# Nanobody mutations against a Cyanophyceae protein

The target is the polymerase nucleotidyl transferase domain-containing protein from Cyanophyceae.

Target sequence: MLNQPISTVLTQVQQKLKQLYGEQLEKLILYGSQARGTAQPDSDIDILIVLKDVFNYSQESEKISQLIADLCLEYNVLISCAFANSEQLENYDSGFFGNVRKDGLVI

Starting nanobody, numbered sequentially rather than by an antibody scheme: ELQLVESGGGLVQAGGSLTVSCAASGFIFSRYVAGWSRQAPGKERELVAAISIFGTGTYADTVKGRFTISRDNAKNTLYLQMNSLKPEDTAMYYCAKINFGPPESPKYWGQGTQVTVSG

Folding the sequences together gives this model.
């Protein structure tokens, strides 16, 4: 199957990240063009992984590296991930977090 | 600035082998999942291989068993070894960086490298 509805991909991302992170996972947020409804056929899927506590970018990248590679290949999409904790999401005054708060969809 | 520069393409006969490479600069290459996409004229882009930050490769069914992705983090270089090449593998080959981070980055750099399989 060459193309899948985005809902199928998001369900798989959600299931696998919940399994990997367990209680550390606060929520997952779809953002970017997919969340705004402006995505083109080749648009990335942009996911913000919100963790409960302080995290280290390198450590988290190591944890999800193979999972993301596998999903990208399985669904022929590029899945881009960003990390934040709840404090950053709720309180940081930045263009990125502002746009996520405005347009993001909890999945 | 981020750059991904592909090289090593060329003309090869069916059944032959070829290695393409991708030189990365402007970022810490070892921190990203990387991959190879290809696009033939009139076709959609196809991700054919991806490699984790630990060097474990994942492959599309169309190339599994024939292609091997690898990385040399010391040289900031990604490789795709292509064996048992078929005319259907003819395409422009692009390397890709899979992003982990807030700033949007372009996924593909440069012009790609053409692989042409005759016969």
């Amino acid at each position: 199957m060459l193309n899948q509805p985005i809902s199928t991909v998001l369900t798989q991302v959600q299931q696998k990240l919940k399994q990997l992170y367990g209680e550390q996972l606060e929520k997952l947020i779809l953002y970017g063009s997919q969340a705004r409804g402006t995505a083109q056929p080749d648009s990335d899927i942009d996911i913000l992984i919100v963790l409960k506590d302080v995290f280290n970018y390198s450590q988290e990248s190591e944890k999800i590296s193979q999972l993301i590679a596998d999903l990208c290949l399985e669904y022929n999409v590029l899945i881009s991930c960003a990390f934040a904790n709840s404090e950053q999401l709720e309180n940081y005054d930045s263009g990125f977090f502002g746009n996520v708060r405005k347009d993001g969809l909890v999945i | 600035e981020l750059q991904l520069v592909e090289s090593g393409g060329g003309l090869v006969q069916a059944g032959g082998s070829l290695t393409v490479s991708c030189a990365a600069s402007g970022f810490i290459f070892s921190r990203y999942v990387a991959g190879w996409s290809r696009q033939a004229p009139g076709k959609e882009r196809e991700l054919v291989a991806a490699i984790s930050i630990f060097g474990t490769g994942t492959y599309a069914d169309t190339v599994k068993g024939r292609f091997t992705i690898s990385r040399d983090n010391a040289k900031n270089t990604l490789y795709l070894q292509m064996n048992s090449l078929k005319p259907e593998d003819t395409a422009m080959y692009y390397c890709a960086k899979i992003n982990f981070g807030p700033p949007e980055s372009p996924k593909y750099w440069g012009q790609g490298t053409q692989v042409t399989v005759s016969g």

All structures and effects on binding described here come from computer predictions, not from experiments.

## I53W

Ile53, in the binder's CDR2, rests against target Glu62 and Ser65, and its backbone hydrogen-bonds to Ser65. What does tryptophan do here?

Predicted affinity decreases, so the starting design remains the parent. Trp53 reaches target Ser58, Ser61 and Glu62, but both it and binder Ser52 lose contact with Ser65. The large ring probably shifts the loop.

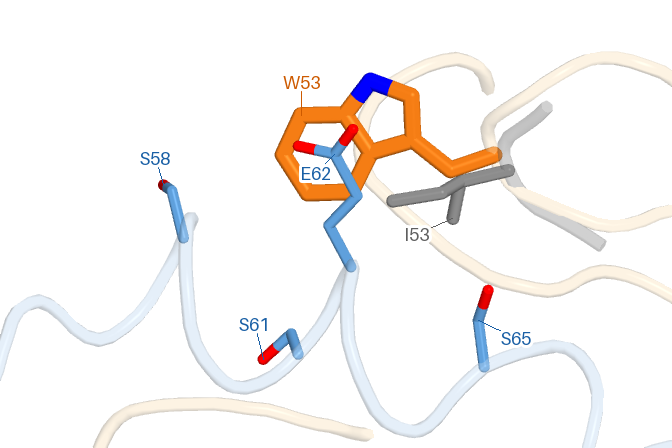
I53W near target Ser58, Ser61, Glu62 and Ser65, with the old side chain gray, the new one orange and target residues blue. These views use one predicted model apiece and draw its polar contacts as dashes; a bond that most other predictions lack is treated as absent in the text.

## F54R

Binder Phe54, also in CDR2, lies against target Glu62. How does arginine compare?

Computed binding goes up sharply, and this candidate becomes the parent. Arg54 only grazes target Glu62, Lys63 and Ser65, while binder Lys107 gains a salt bridge to target Asp46. The benefit may come from removing an aromatic ring from a charged patch.

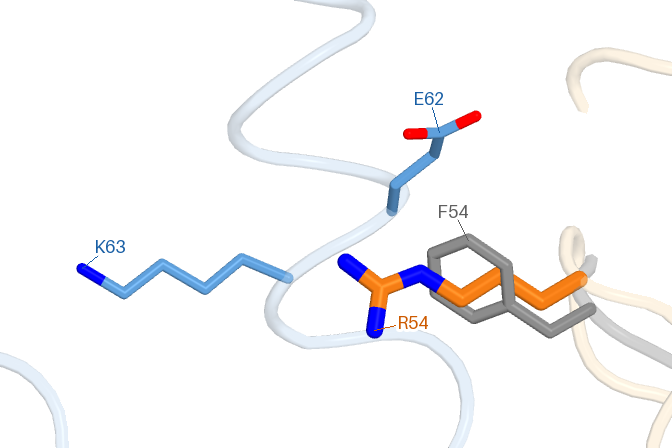
F54R beside target Glu62 and Lys63.

## V33I

In the binder's CDR1, Val33 touches Ser65 and Ala69 on a target helix. Does one more carbon matter?

The mutation is predicted to be harmless but no improvement, and the parent keeps valine. Ile33 adds target Ile68 to its contacts, while binder Pro103 loses target Ala82. The two changes may offset each other.

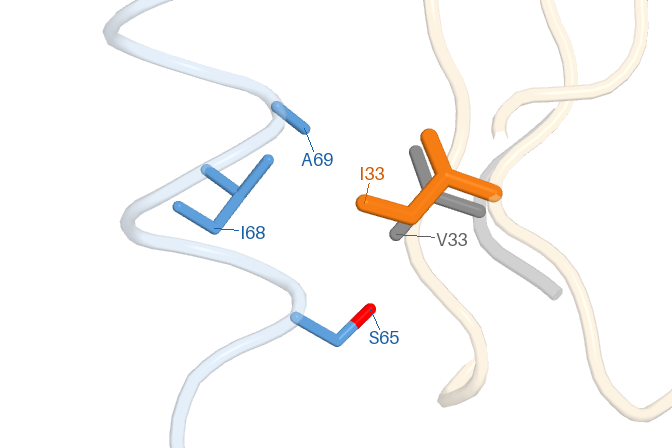
V33I with target Ser65, Ile68 and Ala69.

## V33Y

What if binder Val33, next to target Ser65 and Ala69, becomes tyrosine instead?

The predicted effect is strongly negative, and the candidate is dropped. The complex cannot be modelled reliably, so the new contacts are unknown. Plausibly, the ring is too large for the space beside the helix.

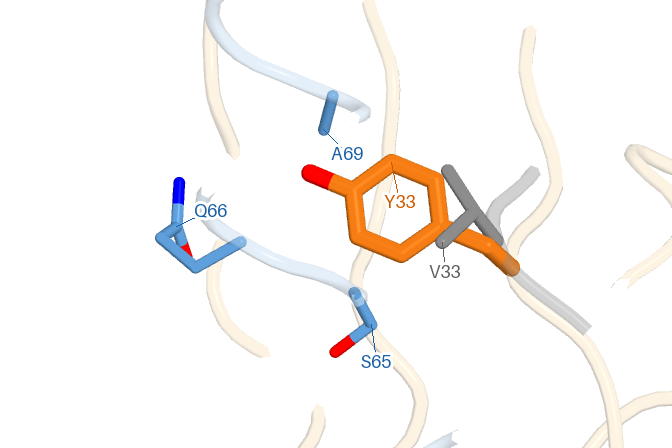
V33Y with target Ser65, Gln66 and Ala69.

## I53N

In the current parent, Ile53 contacts target Ser61, Glu62 and Ser65. How does polar asparagine fare in its place?

It is expected to hurt, so isoleucine stays. Asn53 keeps the backbone hydrogen bond to target Ser65 and adds one through its side chain, but the packing disappears, as does the salt bridge from binder Lys107 to target Asp44. A hydrogen bond seems a poor trade for that close fit.

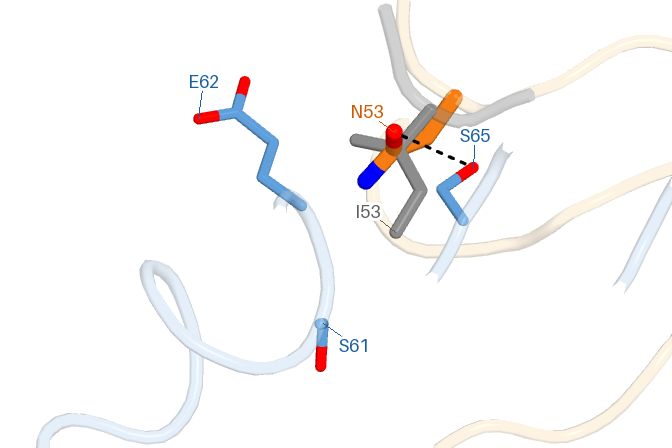
I53N beside target Ser61, Glu62 and Ser65.

## R54G

Binder Arg54 brushes target Glu62, Lys63 and Ser65. What happens when glycine removes its side chain?

Computed binding is essentially unchanged, and the parent retains arginine. Gly54 hardly reaches target Ser65. Binder Phe100 gains a backbone hydrogen bond to target Tyr57, and binder Pro103 leaves target Ala82. This suggests that the earlier gain owes more to losing phenylalanine than to adding a positive charge.

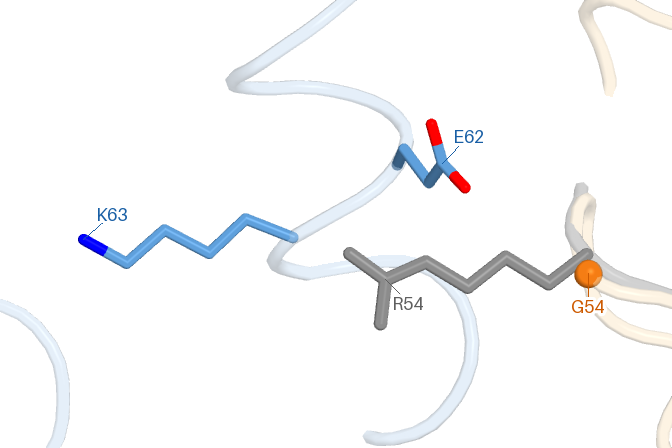
R54G near target Glu62 and Lys63.

## G101I

Gly101, in the binder's CDR3, pairs backbone to backbone with Cys81 on a target strand. What is the effect of isoleucine?

Predicted affinity decreases steeply, and glycine is kept. Ile101 leans on target Tyr57 but no longer bonds to Cys81, and binder Phe100 loses target Ser61. A branched side chain likely keeps the loop from lying along the strand.

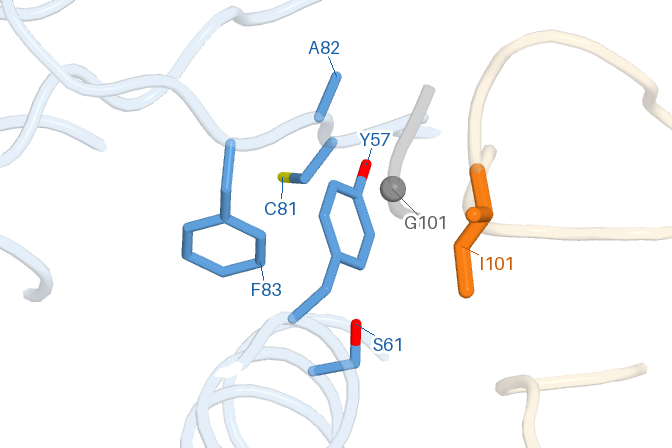
G101I among target Tyr57, Ser61, Cys81, Ala82 and Phe83.

## G57N and F100W

Binder Gly57 in CDR2 has no lasting target contact, whereas Phe100 in CDR3 sits against target Ser61, Ile64, Ser65, Ile68 and Cys81. What follows when they become asparagine and tryptophan?

Computed binding goes down sharply, and neither mutation is kept. Asn57 still makes no stable contact. Trp100 gains a backbone bond with target Cys81 but loses Ile68, and binder Pro103 loses target Ala82. Tryptophan may be too bulky, although the two effects cannot be separated.

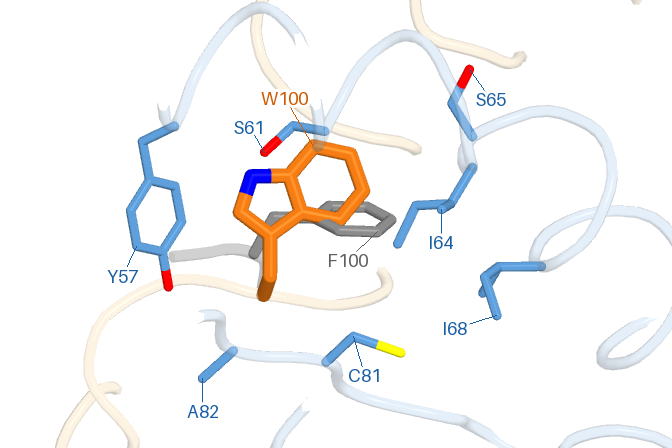
F100W with target Tyr57, Ser61, Ile64, Ser65, Ile68, Cys81 and Ala82.

## I53T and P102K

Binder Ile53 covers target Ser61, Glu62 and Ser65, and Pro102 in CDR3 touches target Tyr57. How do threonine and lysine perform in their places?

The predicted effect is negative, so the parent stands. Thr53 adds a hydrogen bond to target Ser65 but gives up Ser61 and Glu62. Lys102 still meets target Tyr57, and binder Glu104 picks up target Phe96. The resemblance to I53N points to lost packing at position 53, though lysine could contribute.

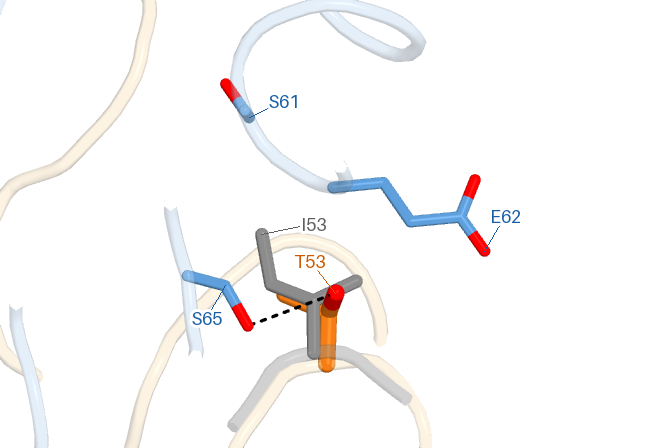
I53T beside target Ser61, Glu62 and Ser65.

## R54D and F100V

Binder Arg54 skims target Glu62, Lys63 and Ser65, while binder Phe100 contacts target Ser61, Ile64, Ser65, Ile68 and Cys81. What comes of reversing the charge of one and shrinking the other?

Predicted affinity increases, and both mutations pass into the parent. Asp54 has no persistent contact. Val100 touches target Ser61, Ile64 and Ile68 and forms a backbone hydrogen bond to Ser61, while binder Pro103 reaches target Tyr57. The smaller residue may let CDR3 settle better, but neither mutation can be credited alone.

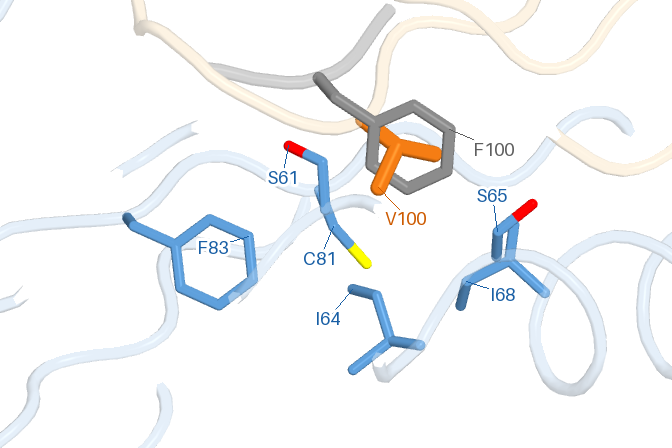
F100V with target Ser61, Ile64, Ser65, Ile68, Cys81 and Phe83.

## V33I in the Asp54, Val100 parent

Binder Val33 still touches target Ser65 and Ala69. What does isoleucine do in this setting?

Here it is expected to help, and the candidate becomes the parent. Ile33 contacts target Ser65 and Ile68, while binder Val100 releases Ile68 and binder Ala50 leaves target Ala69. Isoleucine may be using room vacated by Phe100, which would explain why the same mutation is neutral in the earlier parent.

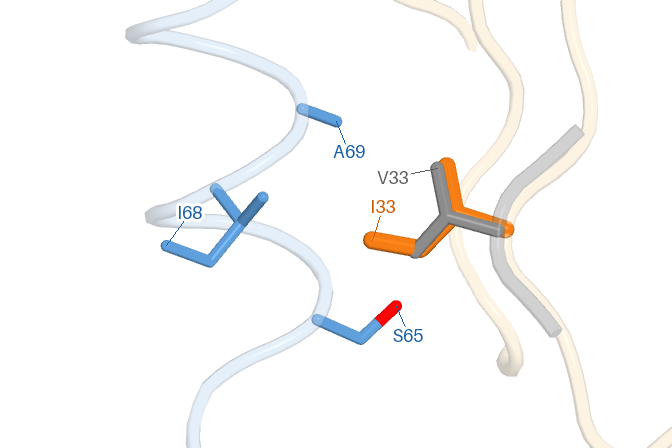
V33I near target Ser65, Ile68 and Ala69.

## P102V

Binder Pro102 rests on target Tyr57. Does exchanging its ring for valine make a difference?

The predicted effect is neutral, and proline stays. Val102 makes the same contact, so either small nonpolar side chain appears adequate.

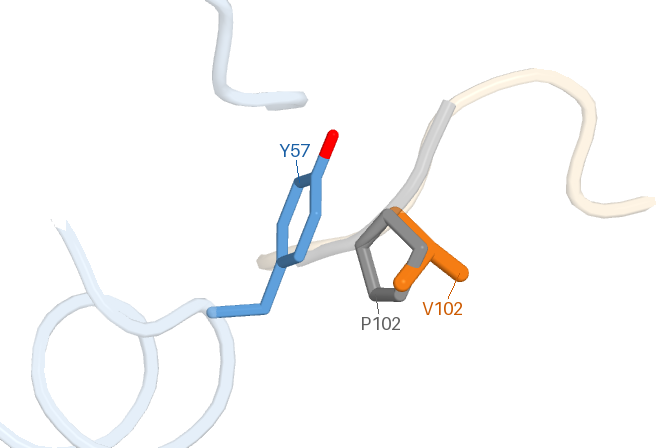
P102V beside target Tyr57.

## G101A

Binder Gly101 now shares backbone hydrogen bonds with target Cys81 and Phe83. What does adding a methyl group do?

Computed binding goes down a long way, and the parent is unchanged. Ala101 holds on to target Cys81 and bonds to Tyr57 but loses Phe83, while binder Glu104 parts from target Phe96. As with G101I, the strand pairing seems to need glycine's small size or backbone freedom.

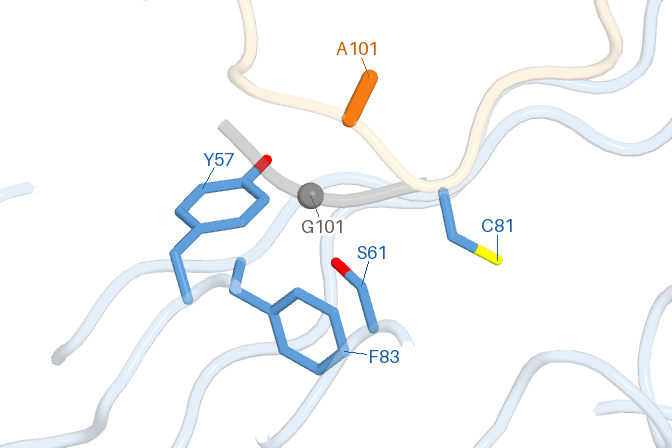
G101A with target Tyr57, Ser61, Cys81 and Phe83.

## I33L and G101A

Binder Ile33 touches target Ser65 and Ile68, and binder Gly101 pairs with target Cys81 and Phe83. What if leucine at 33 accompanies alanine at 101?

The pair is predicted to be very harmful and is discarded. Leu33 contacts target Ile68 and Ala69, Ala101 again trades target Phe83 for Tyr57, and binder Thr58 loses its hydrogen bond to target Asp70. Alanine alone could account for the drop, leaving leucine's effect uncertain.

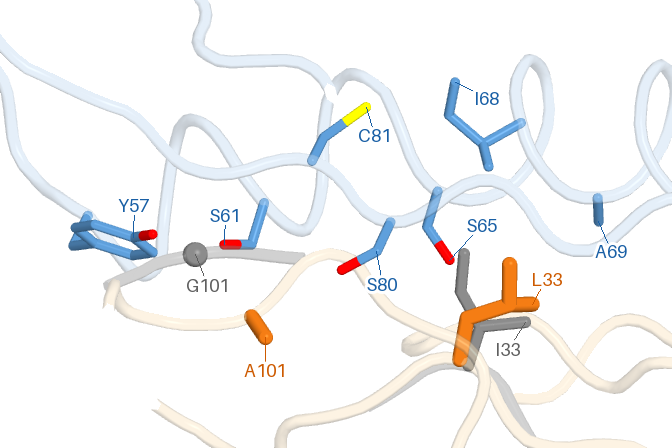
G101A and I33L with target Tyr57, Ser61, Ser65, Ile68, Ala69, Ser80 and Cys81.

## S52N

Binder Ser52 in CDR2 lies against target Ser65 and Gln66, hydrogen-bonding to the latter. How does asparagine, also polar, compare?

Predicted affinity decreases greatly, so serine remains. Asn52 keeps the Ser65 contact and the hydrogen bond, but neither it nor binder Thr56 fits against target Gln66. Binder Lys107 also loses its salt bridge to target Asp46. The longer side chain probably pushes CDR2 off the helix.

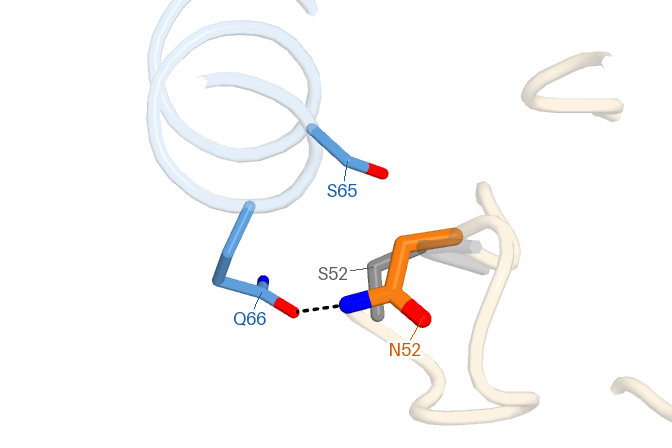
S52N beside target Ser65 and Gln66.

## I98Y

Binder Ile98 in CDR3 meets target Cys72 and Leu78. What does tyrosine bring to this nonpolar patch?

It is expected to hurt considerably and is not adopted. Tyr98 touches the same residues, but the interface shifts around it. Binder Leu47 swaps packing against target Leu73 for Asn76 and Val77, and binder Ile33 gains target Ala69. Binder Gly101 and Lys107 lose their bonds to target Phe83 and Asp46, respectively. The ring may act as a wedge.

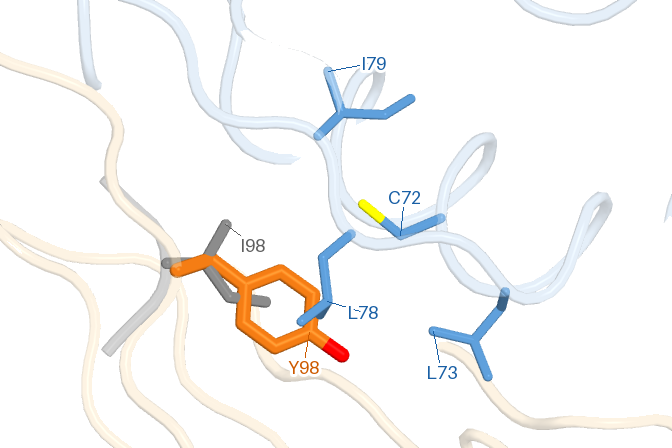
I98Y with target Cys72, Leu73, Leu78 and Ile79.

## What this target wants from a binder

The best candidate carries V33I, F54D and F100V. Its interface is modelled with confidence, and its predicted binding is far better than that of the starting design.

Final sequence: ELQLVESGGGLVQAGGSLTVSCAASGFIFSRYIAGWSRQAPGKERELVAAISIDGTGTYADTVKGRFTISRDNAKNTLYLQMNSLKPEDTAMYYCAKINVGPPESPKYWGQGTQVTVSG

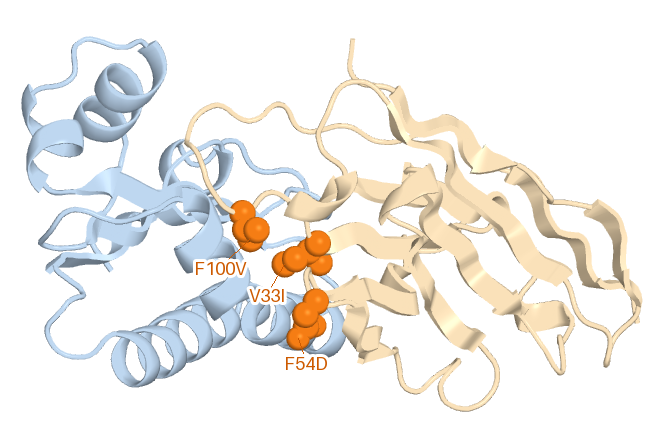
The final complex, with the target pale blue, the binder pale orange and the side chains that differ from the start as orange spheres.

Along the target's helix, the predictions favor modest side chains on the binder: small, polar Ser52, aliphatic Ile53, and Ile33 in combination with Val100. Binder position 54 appears to need no contact and does better without phenylalanine. At the target's strand, they favor backbone pairing through binder Asn99 and Gly101, with proline or valine at 102.

Binder Ile98 and framework Leu47 cover the nonpolar patch around target Cys72 and Leu78. Other modelled contacts, untested by mutation, link binder Thr58 to target Gln66 and Asp70, binder Pro103 to target Tyr57, Phe96 and Phe97, and binder Lys107 to target Asp44 and Asp46.

The predictions disfavor large aromatics at binder positions 33, 53 and 98, asparagine at 52 or 53, and even a methyl group at 101. Threonine at 53 and tryptophan at 100 also look unfavorable, though each appears only alongside another mutation.